Changing a minibinder against a GAF domain-containing protein

A phenylalanine on an exposed strand marks the site on this target, a GAF domain-containing protein from Acidimicrobiia. The binder is a 64-residue miniprotein. All structures and shifts in binding described here are computed from modelled interfaces, and none is measured.

Target sequence: MPADRQTDPDAPLTDPSGPDLAGLSASIDRLTDHAHDWSTQRLLDEGLDLVRDACWADAAALFRVGARRAAAVHARPSVRSRRTRPGGVCAPVPDAVDTGWFPWGLAPLAADRFVLIDDARALPADPDGARTLGELGVRSCLHLPLRQRGRTVGALQVFWSEPRLAWDDDRGRLLRTLGRFLLTCDGRVRT

Starting binder sequence: MIELPDGQIVDLEELIENEEKAVIYDNKTNEPVQIFIPVTLLDGSIVHVIVNIVDGVKTVRFRR

The predicted pose of the binder on its target:
């Protein structure tokens, strides 16, 4: 176990699993029940807030992903996380970036791989990626591919201002389901 | 055991277990397929130990 790890009700959430899976699943069901009576913007707001909060994260973002480019769809930084976790501020996610925002590029996502950076100092010798994450206040992050019909069409990103010690793949499956729903909601507006 | 570019011998599994790293996972199996570990060499420079995992077999290369 890490030497500084301690059970303390006020301790930083350096290793949260998030809420239980049944709770997350119920929250996703409630959100999808509003697919026809909430605006797309509200669904994106509430959905990304749910992703962020289910991960005890400082920000969550949704992207559309092509072979060489990604475009931001929506992003939700946490003001609440900043108030409850000092120093844990992530800057607003920019509308469209492909440099530094994806340190390994888009190829892992296209290959249905997810990327977990447990500390930004472990980034490879691509200084633009490490500098970009540092400028946003990101210490750890997660990239989850979102697939439709056998190919990656989007990604969820989750950002923490503290190093991440563990990840639960069952949560990842639920978050991908939510992310695909949000992409579908965004697609309705684009038509 | 692996040999770093400066001649140091390190235990790869301890390196993976104990060091800060970035990991790429196969989303269907939830198993790691590539790991990046920064390691400080004797001269103070940083090398990344890059571990590729194919069918459970780990191969190692280095990048500065």
């Amino acid at each position: 176990m890490p030497a500084d790890r301690q059970t303390d009700p006020d301790a930083p959430l350096t290793d949260p699993s998030g809420p239980d899976l049944a709770g997350l699943s119920a929250s996703i069901d409630r959100l999808t029940d509003h697919a026809h009576d909430w605006s797309t913007q509200r669904l994106l707001d509430e959905g990304l807030d749910l992703v962020r909060d289910a991960c005890w994260a400082d920000a969550a973002a949704l992207f559309r992903v092509g072979a060489r480019r990604a475009a931001a769809v929506h992003a939700r930084p946490s003001v609440r996380s900043r108030r409850t976790r000092p120093g844990g501020v992530c800057a607003p996610v920019p509308d469209a970036v492909d440099t530094g925002w994806f340190p390994w590029g888009l190829a892992p996502l296209a290959a249905d791989r997810f990327v977990l950076i447990d500390d930004a100092r472990a980034l490879p010798a691509d200084p633009d990626g490490a500098r970009t994450l540092g400028e946003l206040g990101v210490r750890s992050c997660l990239h989850l591919p979102l697939r439709q019909r056998g190919r990656t069409v989007g990604a969820l990103q989750v950002f923490w201002s503290e190093p991440r010690l563990a990840w639960d793949d069952d949560r990842g499956r639920l978050l991908r389901t939510l992310g695909r729903f949000l992409l579908t909601c965004d697609g309705r507006v684009r038509t | 055991m692996i040999e770093l570019p400066d001649g140091q011998i390190v235990d790869l599994e301890e390196l993976i277990e104990n060091e800060e790293k970035a990991v790429i996972y196969d989303n269907k199996t939830n198993e790691p397929v590539q790991i990046f570990i920064p390691v400080t060499l004797l001269d103070g420079s940083i090398v990344h130990v890059i571990v590729n995992i194919v069918d459970g077999v780990k191969t190692v290369r280095f990048r500065r």

Residues numbered above 100 belong to the target, and the rest to the binder. At the start, the binder's third strand, including Lys21 to Tyr25, runs along the target strand containing Phe114 and Leu116. The following loop meets target Asp112, Asp169 and Arg176. Each candidate is built from and compared with the working design, the best so far.

Candidate 1. With asparagine 27 to tryptophan and histidine 48 to glycine, the binder is predicted to grip the target less tightly. Loop residue Asn27 hydrogen-bonds to target Asp112 and Arg176, while His48, on the fifth strand, bonds to the Leu123 backbone. The changed binder has no reliable placement. A bulky ring in a polar spot and a lost side chain are both plausible causes.

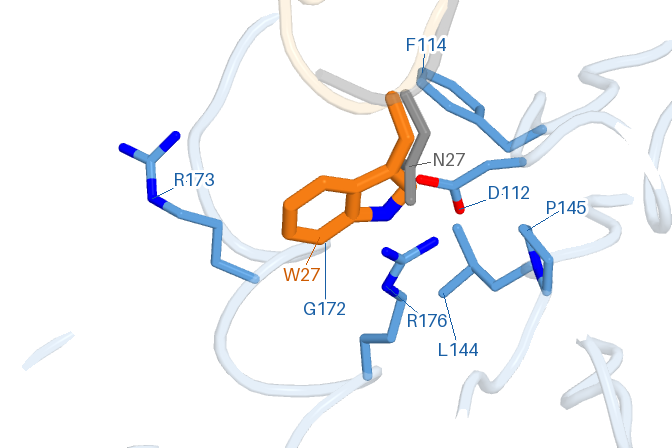
Asparagine 27 to tryptophan near target Asp112, Phe114 and Arg176, with the old side chain gray, the new one orange and target residues blue. Here and below, any dashes link polar atoms that lie close in one sampled model; only those that persist from model to model count as bonds in the text.

Candidate 2. For aspartate 26 to tyrosine, asparagine 27 to leucine and arginine 64 to tyrosine, predicted binding deteriorates. The model cannot settle on a pose. Asp26 only grazes the target and Arg64 makes no lasting contact, so suspicion falls on Leu27, whose side chain cannot hydrogen-bond as asparagine's does.

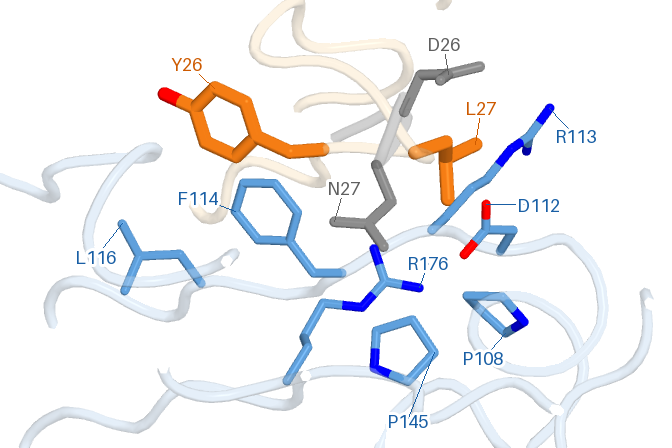
Asparagine 27 to leucine and aspartate 26 to tyrosine, overlaid on the earlier pose, near target Asp112, Arg113 and Phe114.

Candidate 3. After tyrosine 25 to alanine and proline 38 to leucine, modelled binding stays about level. Ala25 keeps the backbone bond and packing with target Phe114 but no longer reaches Leu116. Leu38, on the fourth strand, adds Arg121 to proline's contact with Ala122, while binder Ala22 loses Trp104. Gains and losses may cancel, and the working design stays.

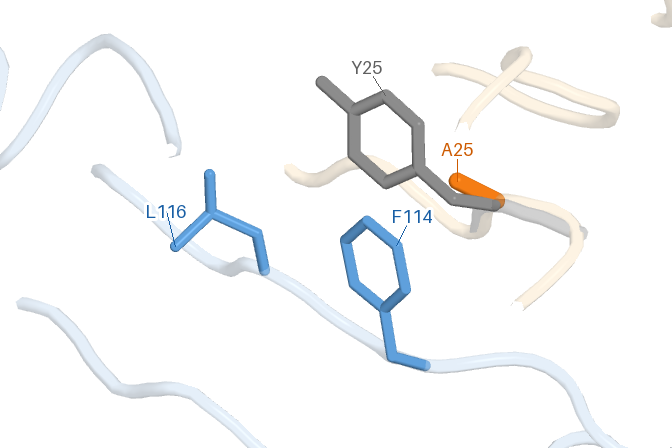
Tyrosine 25 to alanine beside target Phe114 and Leu116.

Candidate 4. With glutamate 20 to aspartate, tyrosine 25 to glutamate and proline 38 to valine, predicted binding goes down. The pose becomes uncertain. Position 20 remains acidic beside target Asp119, and position 25 brings a charge to where tyrosine lay against Phe114 and Leu116. That greasy surface probably suits glutamate poorly, though the changes are not separated.

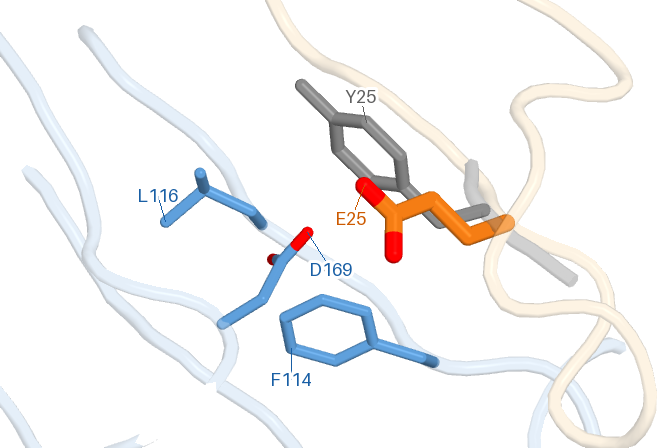
Tyrosine 25 to glutamate near target Phe114, Leu116 and Asp169.

Candidate 5. Changing lysine 21 to leucine, alanine 22 to glutamate and arginine 63 to phenylalanine renders the binder less potent in the prediction. No dependable complex emerges. Leucine cannot keep Lys21's salt bridge with target Asp118, and glutamate puts a charge where Ala22 touched Trp104 and Ile117. Arg63 had rested on Pro124. Any of these changes could contribute.

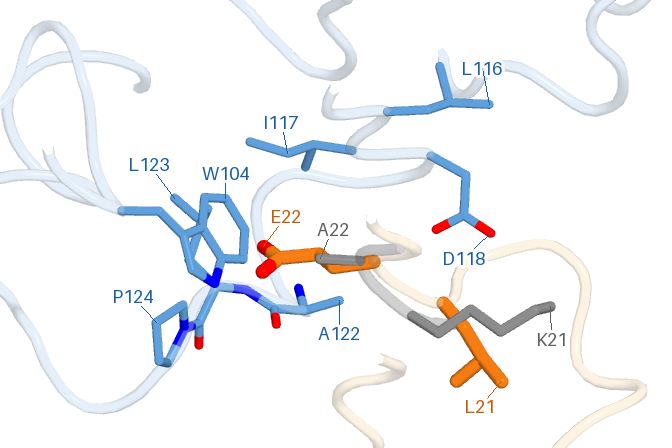
Alanine 22 to glutamate and lysine 21 to leucine, overlaid on the earlier pose, near target Trp104, Ile117 and Asp118.

Candidate 6. The form with tyrosine 25 to isoleucine and asparagine 30 to tyrosine is expected to hold the target less tightly. Both original residues lie against target Phe114, with loop residue Asn30 also touching Asp169. Reshaping both sides may spoil that fit, but the placement is too doubtful to tell.

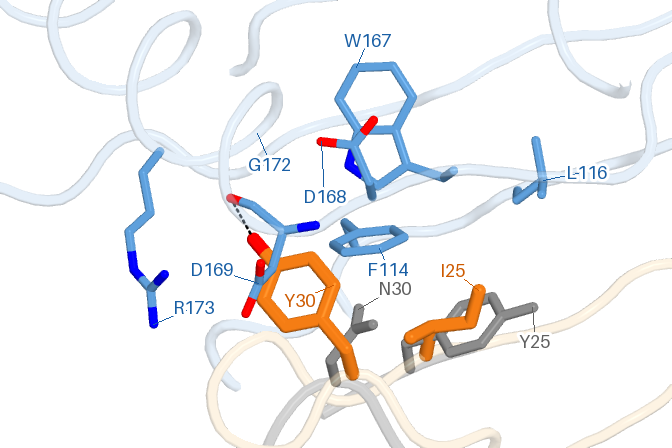
Asparagine 30 to tyrosine and tyrosine 25 to isoleucine near target Phe114, Leu116 and Asp169.

Candidate 7. For valine 23 to phenylalanine, isoleucine 24 to valine and aspartate 26 to tyrosine, computed binding declines. All sit on the pairing strand, where Val23 bonds to the target Leu116 backbone and Ile24 packs against Trp104, Pro108, Arg113 and Val115. New rings and a shorter side chain may disturb the pairing, although no trustworthy pose shows how.

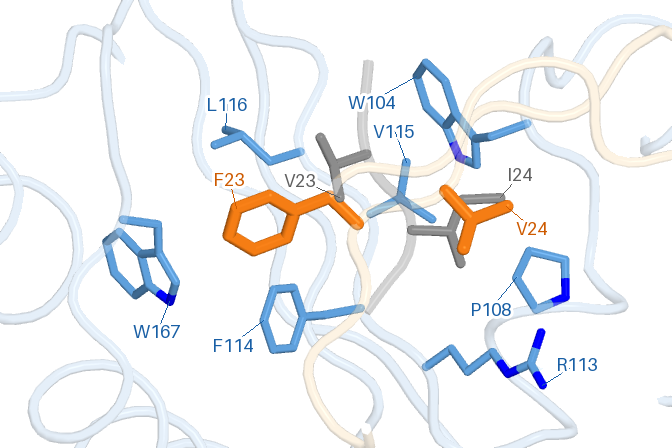
Isoleucine 24 to valine and valine 23 to phenylalanine near target Pro108, Arg113, Val115 and Leu116.

Candidate 8. After alanine 22 to serine and lysine 28 to isoleucine, modelled binding moves downward. The binder's position is again unresolved. Lys28 only brushed target Asp112, whereas Ala22 faced Trp104 and Ile117. A hydroxyl may be unwelcome on that nonpolar patch, but it is not tested alone.

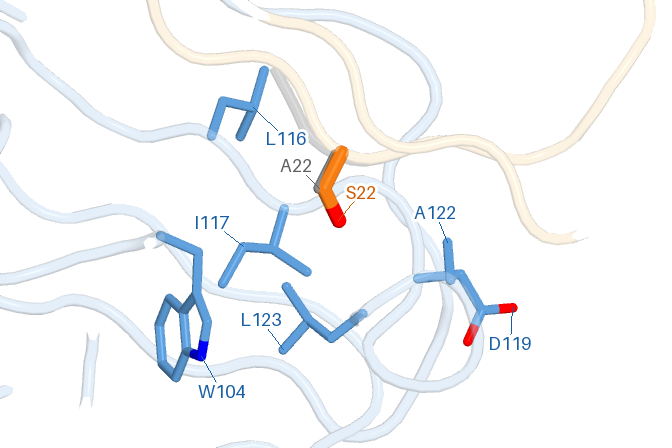
Alanine 22 to serine near target Trp104 and Ile117.

Candidate 9. With lysine 28 to aspartate, predicted binding goes up. The contacts do not explain this: a loop lysine that hardly met target Asp112 gives way to a like charge close to it, which would ordinarily repel. Aspartate may favor the loop's shape. This candidate becomes the working design.

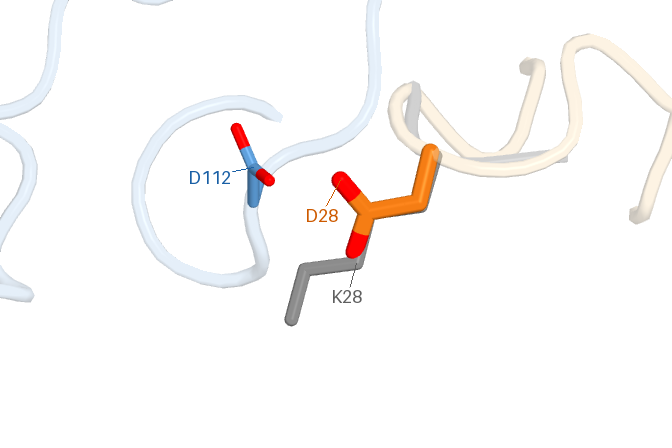
Lysine 28 to aspartate beside target Asp112.

Candidate 10. Changing alanine 22 to arginine renders the binder far less potent in the model. The packing against target Trp104 and Ile117 gives way to no credible pose. Since this change comes alone, it suggests that the patch rejects a long, charged side chain, in keeping with the earlier glutamate and serine candidates.

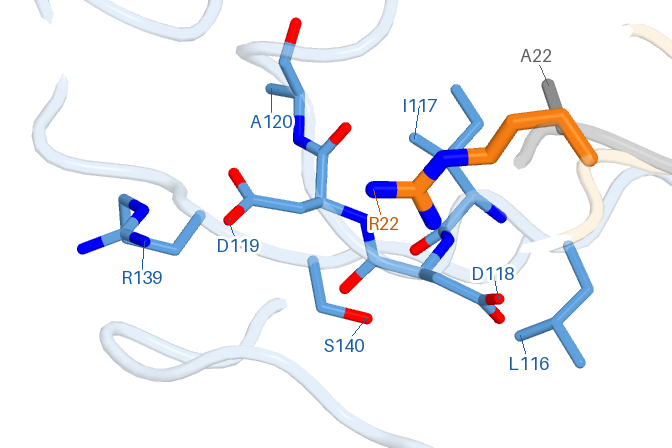
Alanine 22 to arginine, overlaid on the earlier pose, near target Ile117, Asp118 and Asp119.

Candidate 11. The asparagine 30 to histidine form is predicted to grip less tightly. In the working design Asn30 simply rests on target Asp169. Histidine adds packing on Phe114 and hydrogen bonds to Asp169 and Arg176, so the contacts do not account for the decline. A richer set of contacts need not mean a better design.

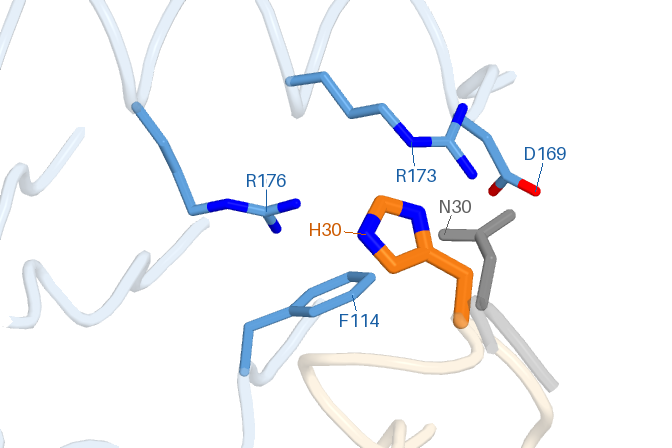
Asparagine 30 to histidine near target Phe114, Asp169 and Arg176.

Candidate 12. For isoleucine 24 to valine, now alone, predicted binding deteriorates. Valine keeps target Pro108 and Arg113 and also touches Val115, while binder Asn27 loses its contact with Pro145. The shorter side chain may fill the space less well or shift the neighboring loop.

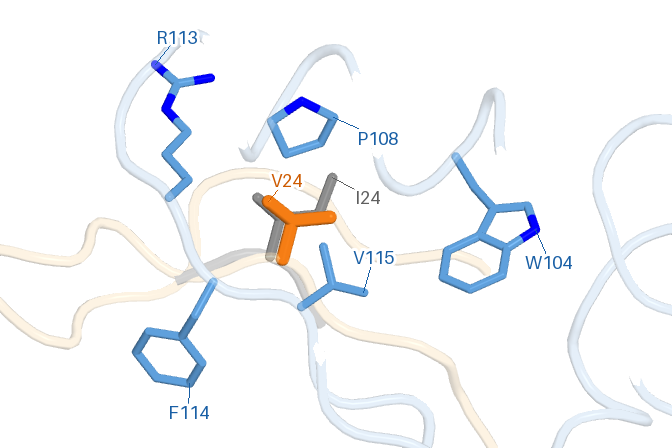
Isoleucine 24 to valine near target Pro108, Arg113 and Val115.

Candidate 13. After asparagine 27 to threonine, computed binding moves downward. Threonine bonds to the backbones of target Asp112 and Phe114, but the backbone-to-backbone pairing with Asp112 disappears. So do the bond to Arg176 and the packing on Phe114, Pro145 and Arg176. Being polar seems insufficient without asparagine's reach and shape.

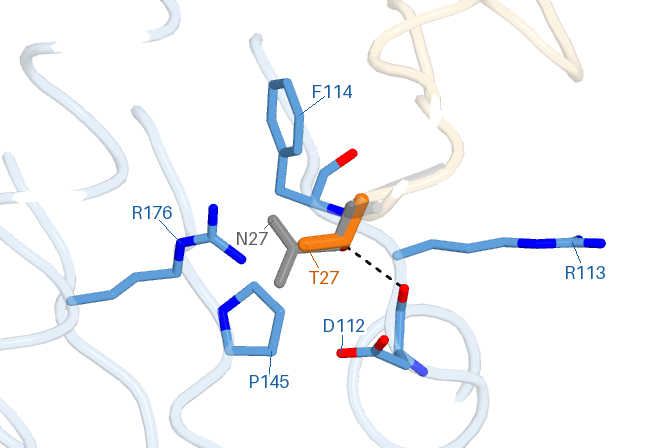
Asparagine 27 to threonine near target Asp112, Phe114 and Arg176.

Candidate 14. With glutamate 20 to proline, alanine 22 to isoleucine and histidine 48 to tyrosine, predicted binding goes up sharply. Pro20, in the loop before the pairing strand, removes the like charge beside target Asp119 and packs on Asp119 and Ala122. Ile22 keeps Trp104 and Ile117 and also reaches Ala122. Tyr48 retains the bond that histidine now makes to the Ala122 backbone, but loses the packing on Leu123 and Pro124. Elsewhere, binder Lys21 gains packing on Asp118 and Asn27 leaves Pro145. Less repulsion and fuller nonpolar packing are likely reasons, though no single change can take the credit. All three enter the working design.

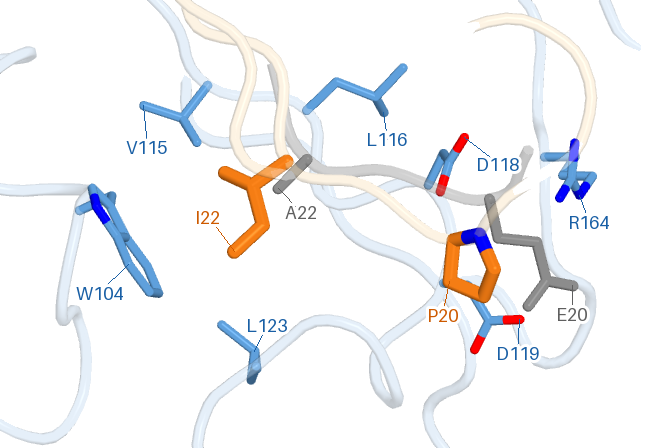
Alanine 22 to isoleucine and glutamate 20 to proline near target Trp104, Asp118 and Asp119.

Candidate 15. Changing valine 23 to methionine renders the binder less potent in the prediction. Either residue makes the same backbone bond with target Leu116, so the contacts offer no explanation. Valine's branched side chain generally favors a strand, which may matter here.

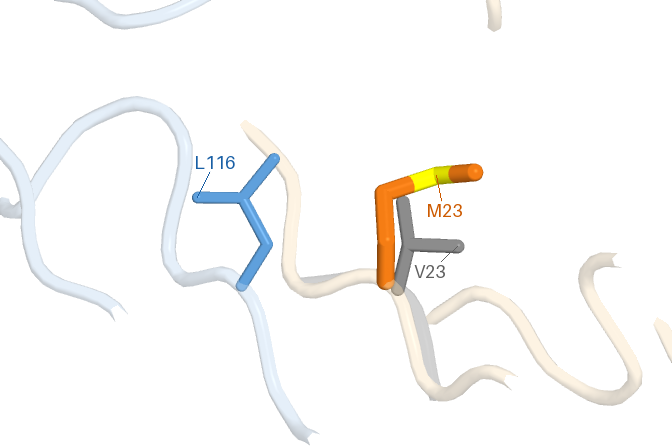
Valine 23 to methionine beside target Leu116.

Candidate 16. The form with valine 23 to isoleucine and tyrosine 25 to phenylalanine is predicted to grip more tightly. The backbone bonds to target Leu116 and Phe114 persist, as does the packing on Phe114, leaving no visible cause. Isoleucine preserves branching and phenylalanine sheds a hydroxyl beside a nonpolar ring, so either might help. Both join the working design.

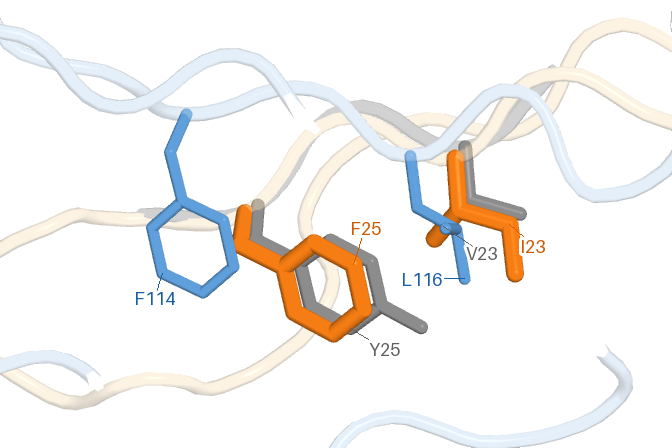
Tyrosine 25 to phenylalanine and valine 23 to isoleucine beside target Phe114 and Leu116.

Candidate 17. For glutamate 17 to arginine and isoleucine 23 to methionine, modelled binding is essentially unchanged. Position 17, in the binder's helix, has no stable target contact either way, and Met23 keeps the backbone bond to target Leu116. Methionine carries no evident cost here, unless arginine offsets it, so any preference for branching is tentative. Neither change is kept.

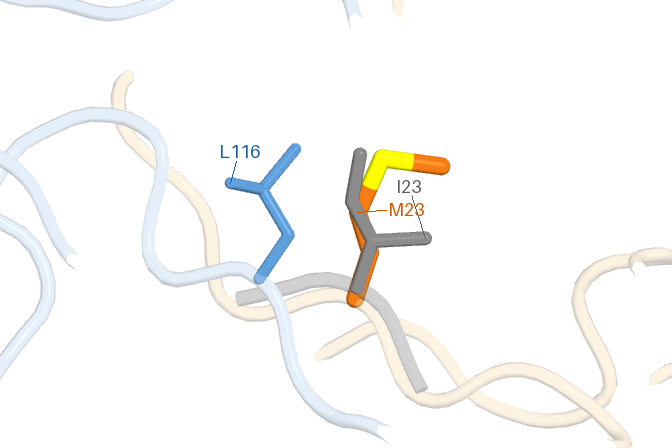
Isoleucine 23 to methionine beside target Leu116.

Candidate 18. After asparagine 27 to histidine, predicted binding moves downward. Histidine still bonds to target Asp112 and packs on Asp112, Phe114 and Arg176, and binder Asp28 no longer sits close to Asp112. However, the backbone-to-backbone pairing with Asp112 and the hydrogen bond to Arg176 vanish. Threonine lost the same bonds, which suggests that they matter.

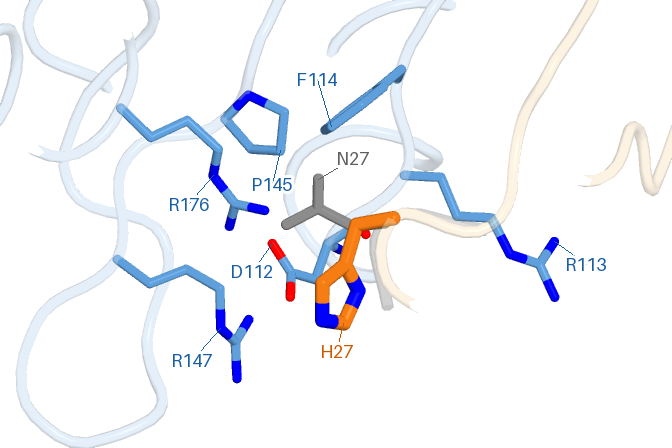
Asparagine 27 to histidine near target Asp112, Phe114 and Arg176.

The best design overall is candidate 16, which carries Pro20, Ile22, Ile23, Phe25, Asp28 and Tyr48. It is predicted to bind far better than the starting binder, with a confidently modelled interface.

Final binder sequence: MIELPDGQIVDLEELIENEPKIIIFDNDTNEPVQIFIPVTLLDGSIVYVIVNIVDGVKTVRFRR

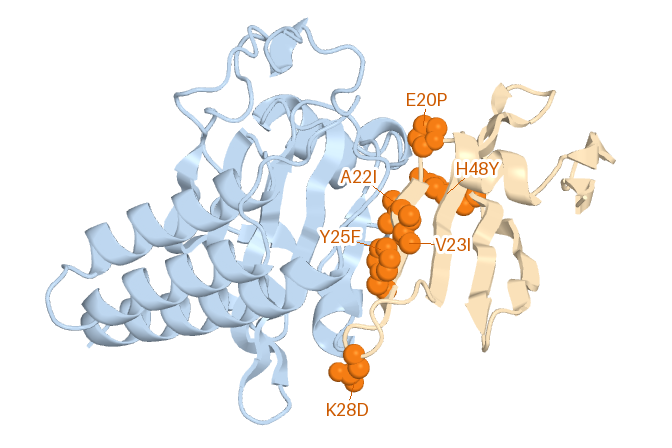
The whole final complex, with the target pale blue, the binder pale orange and the side chains that differ from the start as orange spheres.

The predictions favor a binder that pairs with the target's strand, through backbone bonds from binder positions 21, 23, 25 and 27 to target Asp118, Leu116, Phe114 and Asp112. Asparagine suits position 27, where it also bonds to Arg176, and lysine at 21 supplies a salt bridge to Asp118. Between them the favored side chains are nonpolar: isoleucine at 22 against Ile117 and Ala122, isoleucine at 24 against Pro108 and Arg113, and phenylalanine at 25 against Phe114, with isoleucine or valine at 23. Proline at 20 and tyrosine at 48 meet Ala122, though they are supported only together with Ile22. Aspartate at 28 is favored for reasons the contacts leave open.

The predictions argue against replacing Asn27, shortening Ile24, putting larger rings at 30, and placing charged or polar side chains at 22, especially arginine. With less certainty, they also discourage an acid at 25 or at 20, beside target Asp119.